The target was a GNAT superfamily N-acetyltransferase from Niveibacterium.

Target sequence: MLHIRLMTPGDLDPVFDLQCRAHTPDYHESRAALASRFERGRQSCFVAELGHRAVAYLLAHPWAGPPPILHHALPKLVMPDHLFLHDLAVLPEARGAGAAAALISALEKHCRRAGFGEIRLVALVDAVSFWQRRGWKPLGGVTLDRSYGVGARLKTRAVGG

Starting minibinder: MRAKLLDYEDREDYSALYVELPDGTEITLVSSKDQEDDEDTQILEKGEDYVIIKYKGKIYRLR

Predicted complex (target, then binder):
């Protein structure tokens, strides 16, 4: 049965392998880039498992200002005012089991408990409708770094108590 | 062992049990119609006011 838990440091190797299988090469980030986001988001990163095997993950962290540059380690953060959902990946064998929805729900529960009012993300061009159907709305007035690719959109969703 | 049922969701495509284990760890058990069998993690029994689960080989009673 699929089950979700908080990500631990021991999950970084499995998660690194997962992102390589789930994403195209342009979005394969270094272990250091993933680790910096995990360290920032120790309370907001989740793993979905079948048996003892990780089959999906969600990486999110506290943030402020424009989205971070992909592939780079995160700079220091002084006063976070939202959660940034960096990545959500689901292996093909786990699709259709509710993993994405359950991971997003886990992040939303944390967002409320931590007192953040919104979750922001950058939707890549092929994922814009996926996030819009789940209530993420466009957030204008921000220039995205070119590392996100052509057609990427900054989106936000309010999270209420 | 005893654990807490924090919440549950029942959706068209899946259901979820939100559980707090005795050590404070929070987990979510996700059921779907395409669920694979998992001997180490499963729902063993549902009663009117309780659920018995197995999580990574350990048995917990939820209330």
């Amino acid at each position: 049965m699929l089950h979700i838990r908080l990500m631990t440091p021991g999950d970084l190797d499995p998660v690194f392998d997962l992102q390589c299988r789930a994403h195209t090469p342009d979005y394969h980030e270094s272990r250091a880039a993933l680790a910096s986001r995990f360290e920032r988001g120790r309370q907001s990163c989740f793993v979905a498992e079948l048996g003892h095997r990780a089959v999906a993950y969600l990486l999110a962290h506290p943030w402020a200002g424009p989205p971070p540059i992909l592939h780079h380690a995160l700079p220091k953060l002084v006063m976070p005012d939202h959660l940034f959902l960096h990545d959500l990946a689901v292996l093909p064998e786990a699709r259709g089991a509710g993993a994405a929805a359950a991971l997003i729900s886990a992040l939303e529960k944390h967002c409320r408990r931590a007192g953040f009012g919104e979750i922001r993300l950058v939707a890549l061009v092929d994922a814009v409708s996926f996030w819009q159907r789940r209530g993420w709305k466009p957030l204008g007035g921000v220039t995205l770094d070119r590392s996100y690719g052509v057609g990427a959109r900054l989106k936000t969703r309010a999270v209420g108590g | 062992m005893r654990a807490k049922l924090l919440d549950y969701e029942d959706r068209e495509d899946y259901s979820a049990l939100y559980v707090e284990l005795p050590d404070g760890t929070e987990i979510t058990l996700v059921s779907s119609k395409d669920q694979e069998d998992d001997e180490d993690t499963q729902i063993l029994e549902k009663g009117e006011d309780y659920v018995i689960i197995k999580y990574k080989g350990k048995i917990y009673r939820l209330r």

All structures here were predicted, and every change in binding was a computational model's judgment of them rather than a measurement.

## Round 1

The binder received phenylalanine in place of strand residue Leu29 and isoleucine in place of loop residue Gln35, both of which had rested against target Met1. The calculation had no real preference between this variant and the starting design, which remained the running best. Phe29 also reached target His3, and Ile35 added target Leu50 and Ala97. Losses elsewhere, including binder Lys56's salt bridge to target Glu49, may have offset that packing.

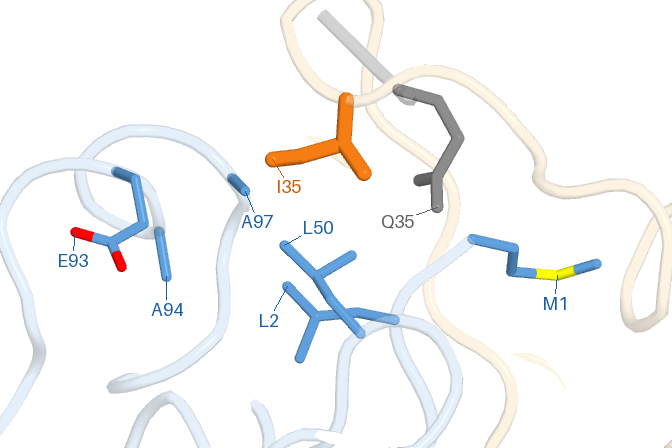
Isoleucine in place of Gln35 near target Met1, Leu50 and Ala97, with the old side chain gray, the new one orange and the target blue. The close-ups each come from a single predicted structure, whose polar contacts are dashed; a bond that most other predictions lack is treated as absent in the text.

## Round 2

Alanine went in place of Leu21, a strand residue with no consistent target contact. The calculation strongly disfavored it. No reliable binding arrangement emerged, perhaps because leucine's bulk supported the binder's own fold.

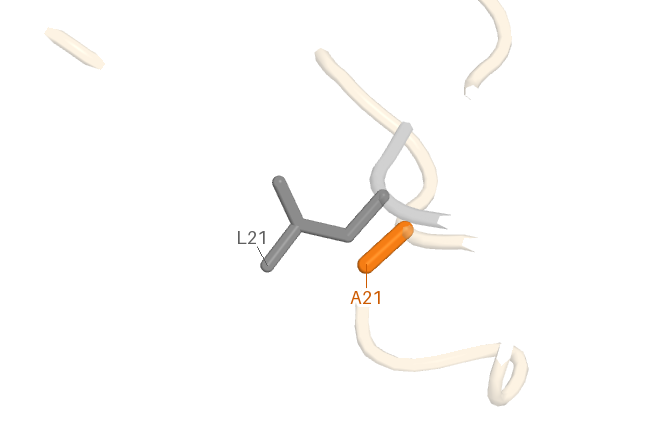
Alanine in place of Leu21, with no target residue close enough to draw.

## Round 3

Serine was tried in place of Thr28, whose strand backbone hydrogen-bonded to that of target Ile4. It performed about equally in silico and was not kept. The backbone bond survived, suggesting that it did not need threonine's methyl group.

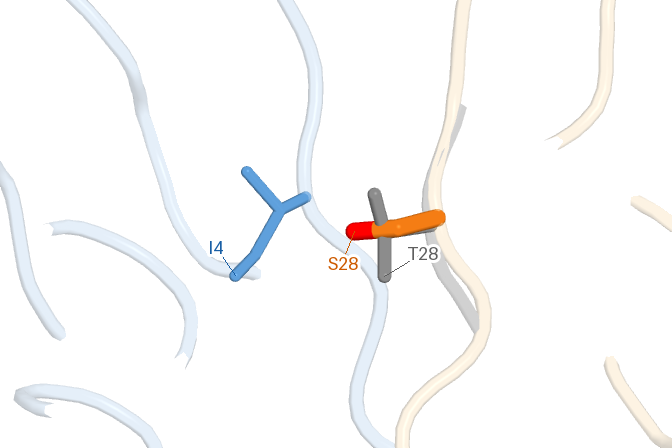
Serine in place of Thr28, beside target Ile4.

## Round 4

This round combined alanine in place of Leu21, leucine in place of Ile27, valine in place of Thr28 and aspartate in place of Gln35. Leu21 had no regular target partner, Ile27 grazed target Ile4 and Arg5, Thr28 paired with target Ile4, and Gln35 met target Met1. The variant underperformed badly in silico. It could not be placed with confidence, and Ala21, which had done the same alone, may have been sufficient cause.

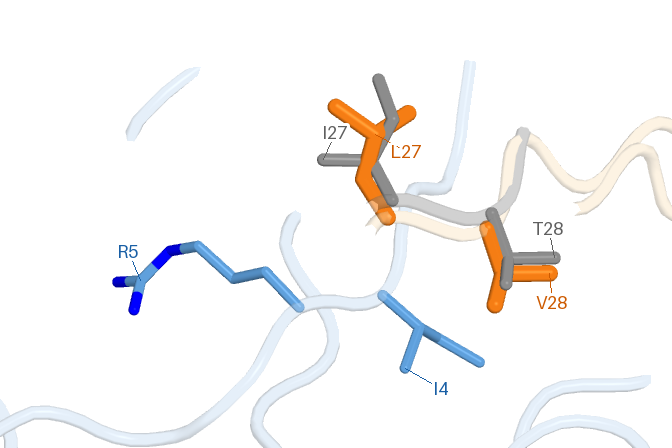
Valine in place of Thr28 and leucine in place of Ile27, near target Ile4 and Arg5.

## Round 5

Two loops changed, with leucine in place of Glu36 and proline in place of Lys56. Glu36 had brushed target Met1 and Leu50, while Lys56 formed a salt bridge with target Glu49 despite the like charge of target Arg5 nearby. The pair was heavily disfavored by the calculation. The model found no dependable complex, possibly because proline removed the charge and constrained the loop.

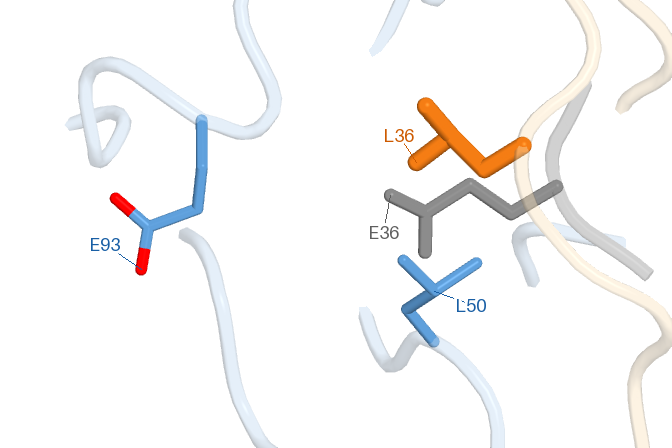
Leucine in place of Glu36, near target Leu50 and Glu93.

## Round 6

The pairing strand took valine in place of Ile27, which had skimmed target Ile4 and Arg5, and isoleucine in place of Thr28, the backbone partner of target Ile4. This variant outperformed the starting design in silico and became the running best. Ile28 kept the backbone bond and nestled against target Ile4 and Ala106, while binder Glu9 gained a salt bridge to target Lys109. Val27 stayed peripheral, so covering that hydrophobic patch was the likelier benefit, though neither substitution was tested alone.

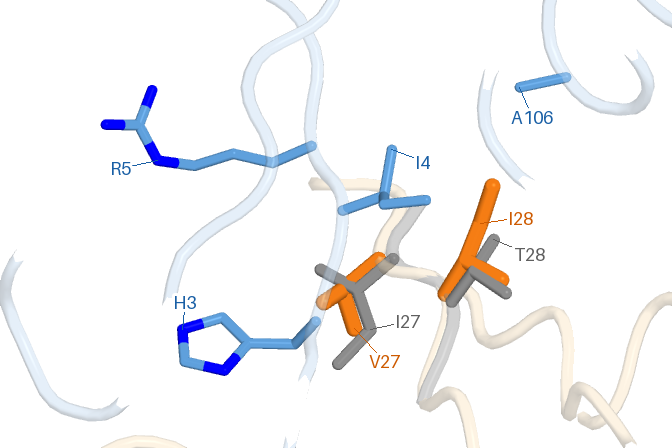
Isoleucine in place of Thr28 and valine in place of Ile27, with target His3, Ile4, Arg5 and Ala106.

## Round 7

Along the same strand came isoleucine in place of Leu29, which lay against target Met1, and tyrosine in place of Ser31, which only grazed it. The variant underperformed the running best in silico. Both new side chains contacted Met1, but binder Ser32 lost target Ala97, so the bulky ring may have disturbed the adjoining loop.

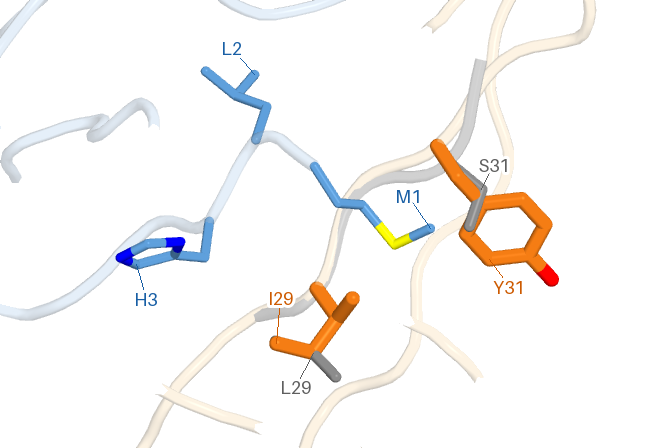
Isoleucine in place of Leu29 and tyrosine in place of Ser31, by target Met1, Leu2 and His3.

## Round 8

The substitutions were serine in place of Arg11, methionine in place of Tyr18, tryptophan in place of Val30 and leucine in place of Asp38. On the target, Arg11 had brushed Ser105, Tyr18 had hydrogen-bonded to Ser105 and leaned on Lys109, and Asp38 had bonded to the Gly51 backbone. Val30 had paired with the target's Leu2 backbone amid Leu2, Ile4 and Ala102. The calculation disfavored the set by a wide margin. Its placement was uncertain, and one plausible cause was tryptophan overfilling valine's space.

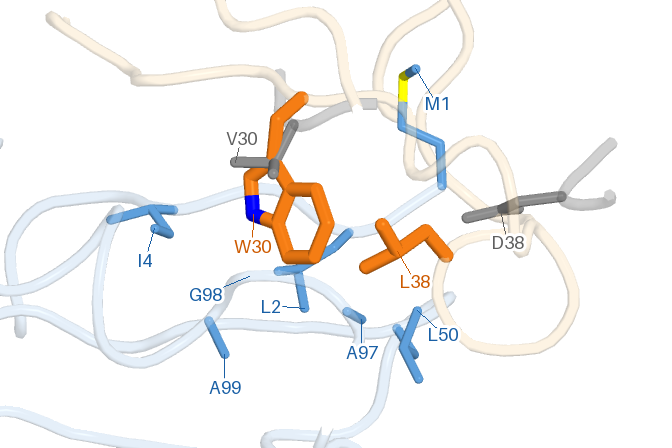
Tryptophan in place of Val30 and leucine in place of Asp38, laid onto the earlier pose near target Met1, Leu2, Ile4 and Leu50.

## Round 9

Phenylalanine went in place of Tyr18, the strand partner of target Ser105 and Lys109, and proline in place of Glu36, a loop residue at the edge of target Met1. The calculation favored the pair, making it the running best. Phe18 stayed against Lys109 without the hydroxyl's hydrogen bond, and Pro36 met target Leu50. The ring seemed sufficient at 18, and proline may have steadied the loop.

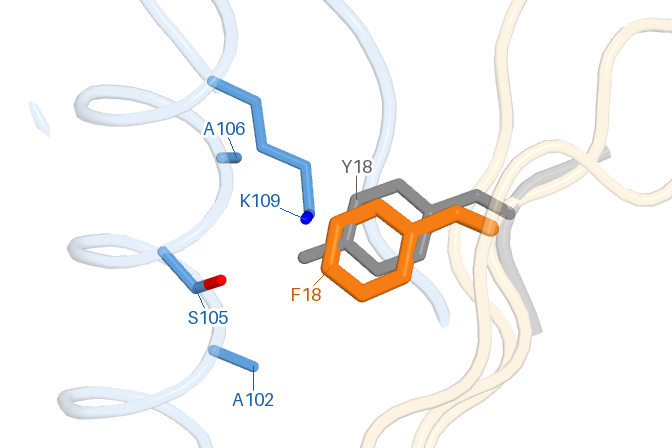
Phenylalanine in place of Tyr18, with target Ala102, Ser105, Ala106 and Lys109.

## Round 10

This variant had aspartate in place of Glu9, tyrosine in place of Ile28, arginine in place of Leu29 and valine in place of Asp40. The old residues had engaged, respectively, target Ser105 and Lys109, Ile4 and Ala106, Met1, and His52. It greatly underperformed in silico. No trustworthy complex was predicted, leaving crowding at 28, charge at 29 and lost polar bonds all possible explanations.

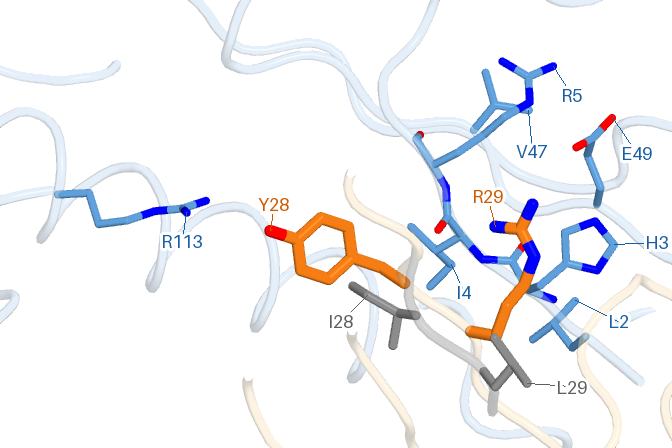
Tyrosine in place of Ile28 and arginine in place of Leu29, laid onto the earlier pose near target Leu2, His3 and Ile4.

## Round 11

The binder took isoleucine in place of Val19, arginine in place of Thr25, isoleucine in place of Val27 and asparagine in place of Thr41. The first two had no lasting target contact, Val27 skimmed target His3 and Ile4, and loop residue Thr41 rested on His3. Together the substitutions outperformed the running best in silico and were carried forward. Asn41 kept His3 and added a backbone hydrogen bond with target Met1, although binder Asp40 lost its bond to target His52. Asparagine may have suited the loop's shape, but effects of the others within the binder could also have counted.

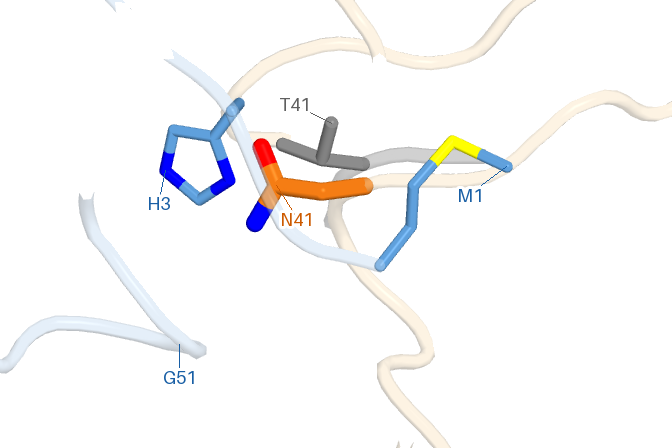
Asparagine in place of Thr41, near target Met1, His3 and Gly51.

## Round 12

Two strand residues lost hydroxyls, with alanine in place of Ser31, which grazed target Met1, and phenylalanine in place of Tyr55, which lay against target His3. The calculation sharply disfavored the result. Both positions kept their contacts and only binder Asn41's contact with His3 was lost, which hardly explained so large a drop.

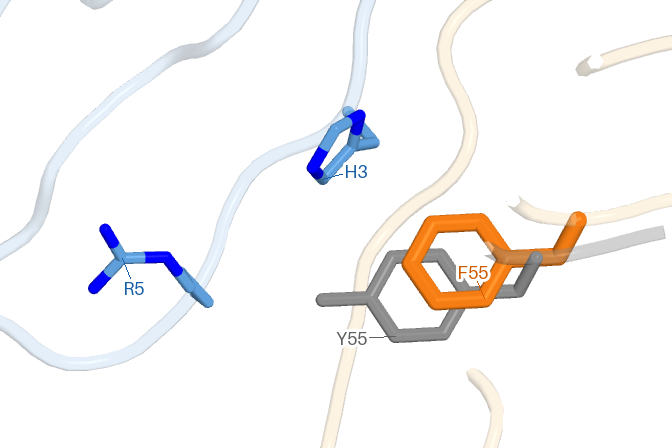
Phenylalanine in place of Tyr55, beside target His3 and Arg5.

## Round 13

Next came asparagine in place of Glu26, valine in place of Ile28, leucine in place of Val30 and isoleucine in place of Lys56. Glu26 and Lys56 had formed salt bridges with target Arg113 and Glu49, while Ile28 and Val30 paired with target Ile4 and Leu2. In silico, the variant underperformed severely. Its position on the target was unresolved, perhaps because it gave up those charges while reshaping the central packing.

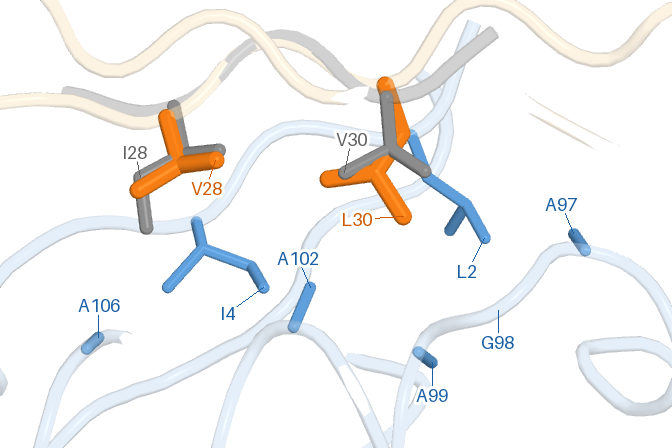
Leucine in place of Val30 and valine in place of Ile28, with target Leu2, Ile4, Ala102 and Ala106.

## Round 14

Valine went in place of Ile28, which covered target Ile4 and Ala106, and aspartate in place of Leu29, which touched target Met1. The calculation came down heavily against them. No convincing complex formed, plausibly because aspartate suited neither a strand nor a methionine neighbor, though the smaller valine could have contributed.

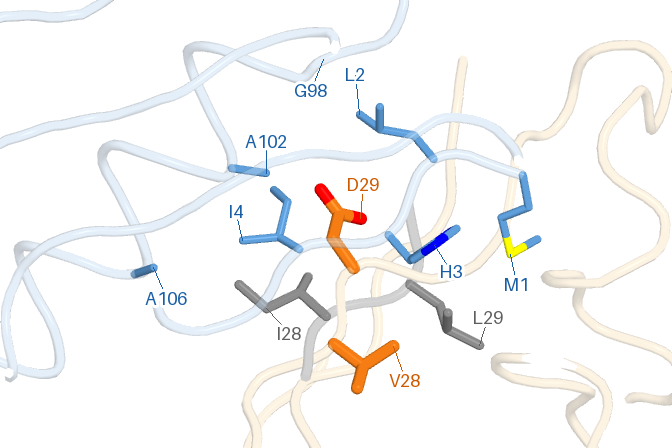
Valine in place of Ile28 and aspartate in place of Leu29, laid onto the earlier pose near target Met1, Ile4 and Ala106.

## Round 15

This round put isoleucine in place of Phe18, tyrosine in place of Glu26, histidine in place of Tyr55 and tryptophan in place of Lys56. Their respective target partners had been Lys109, Arg113, His3 and Glu49. The variant was strongly disfavored by the calculation. The binder shifted to another surface, with Tyr26 against target Leu144, Arg146 and Val150, probably because too many original anchors disappeared together.

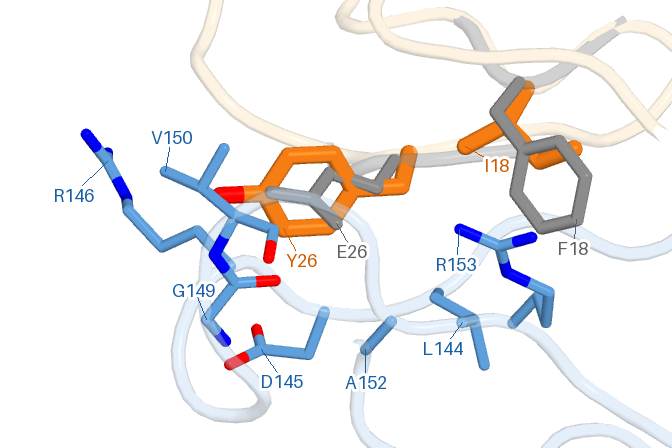
Tyrosine in place of Glu26 and isoleucine in place of Phe18, with the old binder laid onto the new pose near target Leu144, Arg146 and Arg153.

## Round 16

Alanine was tried in place of Asp34, a loop residue without a stable target contact. It outperformed the running best in silico and replaced it. Ala34 settled against target Ala97, while binder Gln35 left target Met1 for Leu50, Ala97 and a hydrogen bond to the Glu93 backbone. A small, uncharged side chain apparently let the loop lie closer to this nonpolar patch.

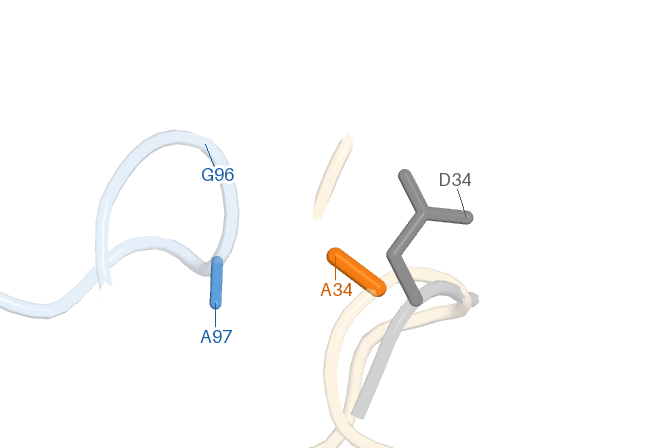
Alanine in place of Asp34, next to target Gly96 and Ala97.

## Round 17

The loops received glycine in place of Gln35, which engaged target Leu2, Leu50, Glu93 and Ala97, and leucine in place of Asn41, which touched target His3. The pair underperformed by a large margin in silico. Neither new residue held the target, and binder Ser32 and Ala34 lost target Ala97. Glycine probably removed an anchor and loosened the loop, though leucine's share was unknown.

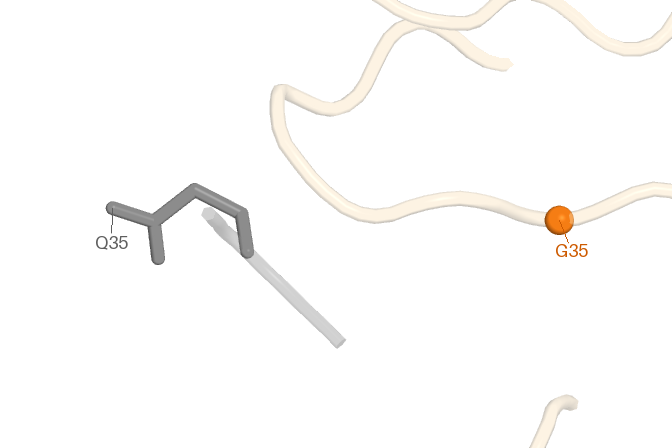
Glycine in place of Gln35, with the old binder laid onto the new pose and no target residue close enough to draw.

## Round 18

Two strands changed, with threonine in place of Ile27, which brushed target Ile4 and Arg5, and phenylalanine in place of Ile43, which lay against target Met1. The calculation markedly disfavored this variant. The binder had no well-defined placement, possibly because added polarity at 27 or bulk at 43 upset its sheet.

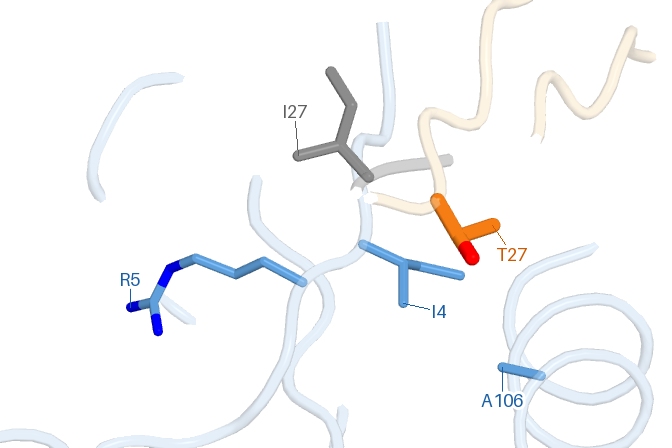
Threonine in place of Ile27, laid onto the earlier pose near target Ile4, Arg5 and Ala106.

## The final design

The overall best came from round 16 and far outperformed the starting design in silico, with a confidently predicted interface. It carried the substituted residues Phe18, Ile19, Arg25, Ile28, Ala34, Pro36 and Asn41.

Final sequence: MRAKLLDYEDREDYSALFIELPDGREIILVSSKAQPDDEDNQILEKGEDYVIIKYKGKIYRLR

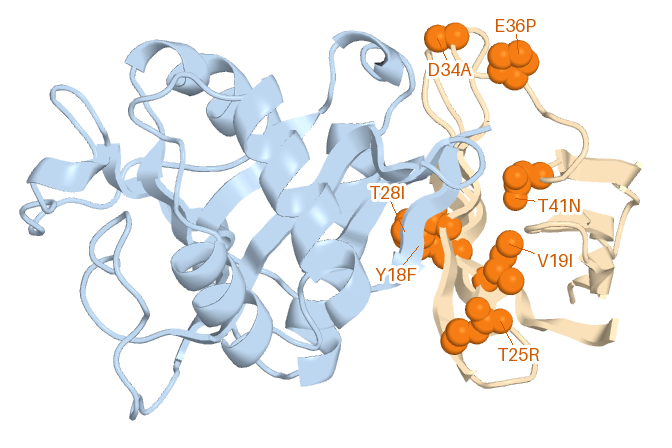
The final complex, with the target pale blue, the binder pale orange and side chains that differ from the start as orange spheres.

The predictions favored a binder strand paired with the backbone of target Leu2 and Ile4, using medium-sized hydrophobic side chains: Ile28 over target Ile4 and Ala106, and Val30 against Leu2. Binder Leu29 and Ile43 supplied nonpolar contact with target Met1, while Asn41 and Tyr55 met target His3.

Around that center, the favored design offered acidic Asp7, Glu9 and Glu26 to target Lys109 and Arg113, a ring at 18 to target Ser105 and Lys109, and Lys56 to target Glu49. Its loop presented small Ala34 to target Ala97 and the longer Gln35 to target Leu50 and the Glu93 backbone, with proline following.

The clearest thing to avoid was alanine in place of Leu21, even though that position made no steady target contact. The predictions also disfavored large rings at 28 or 30, charge at 29, glycine at 35, loss of Glu26 or Lys56, and removal of the hydroxyls at 31 and 55, although these were seen only in combinations.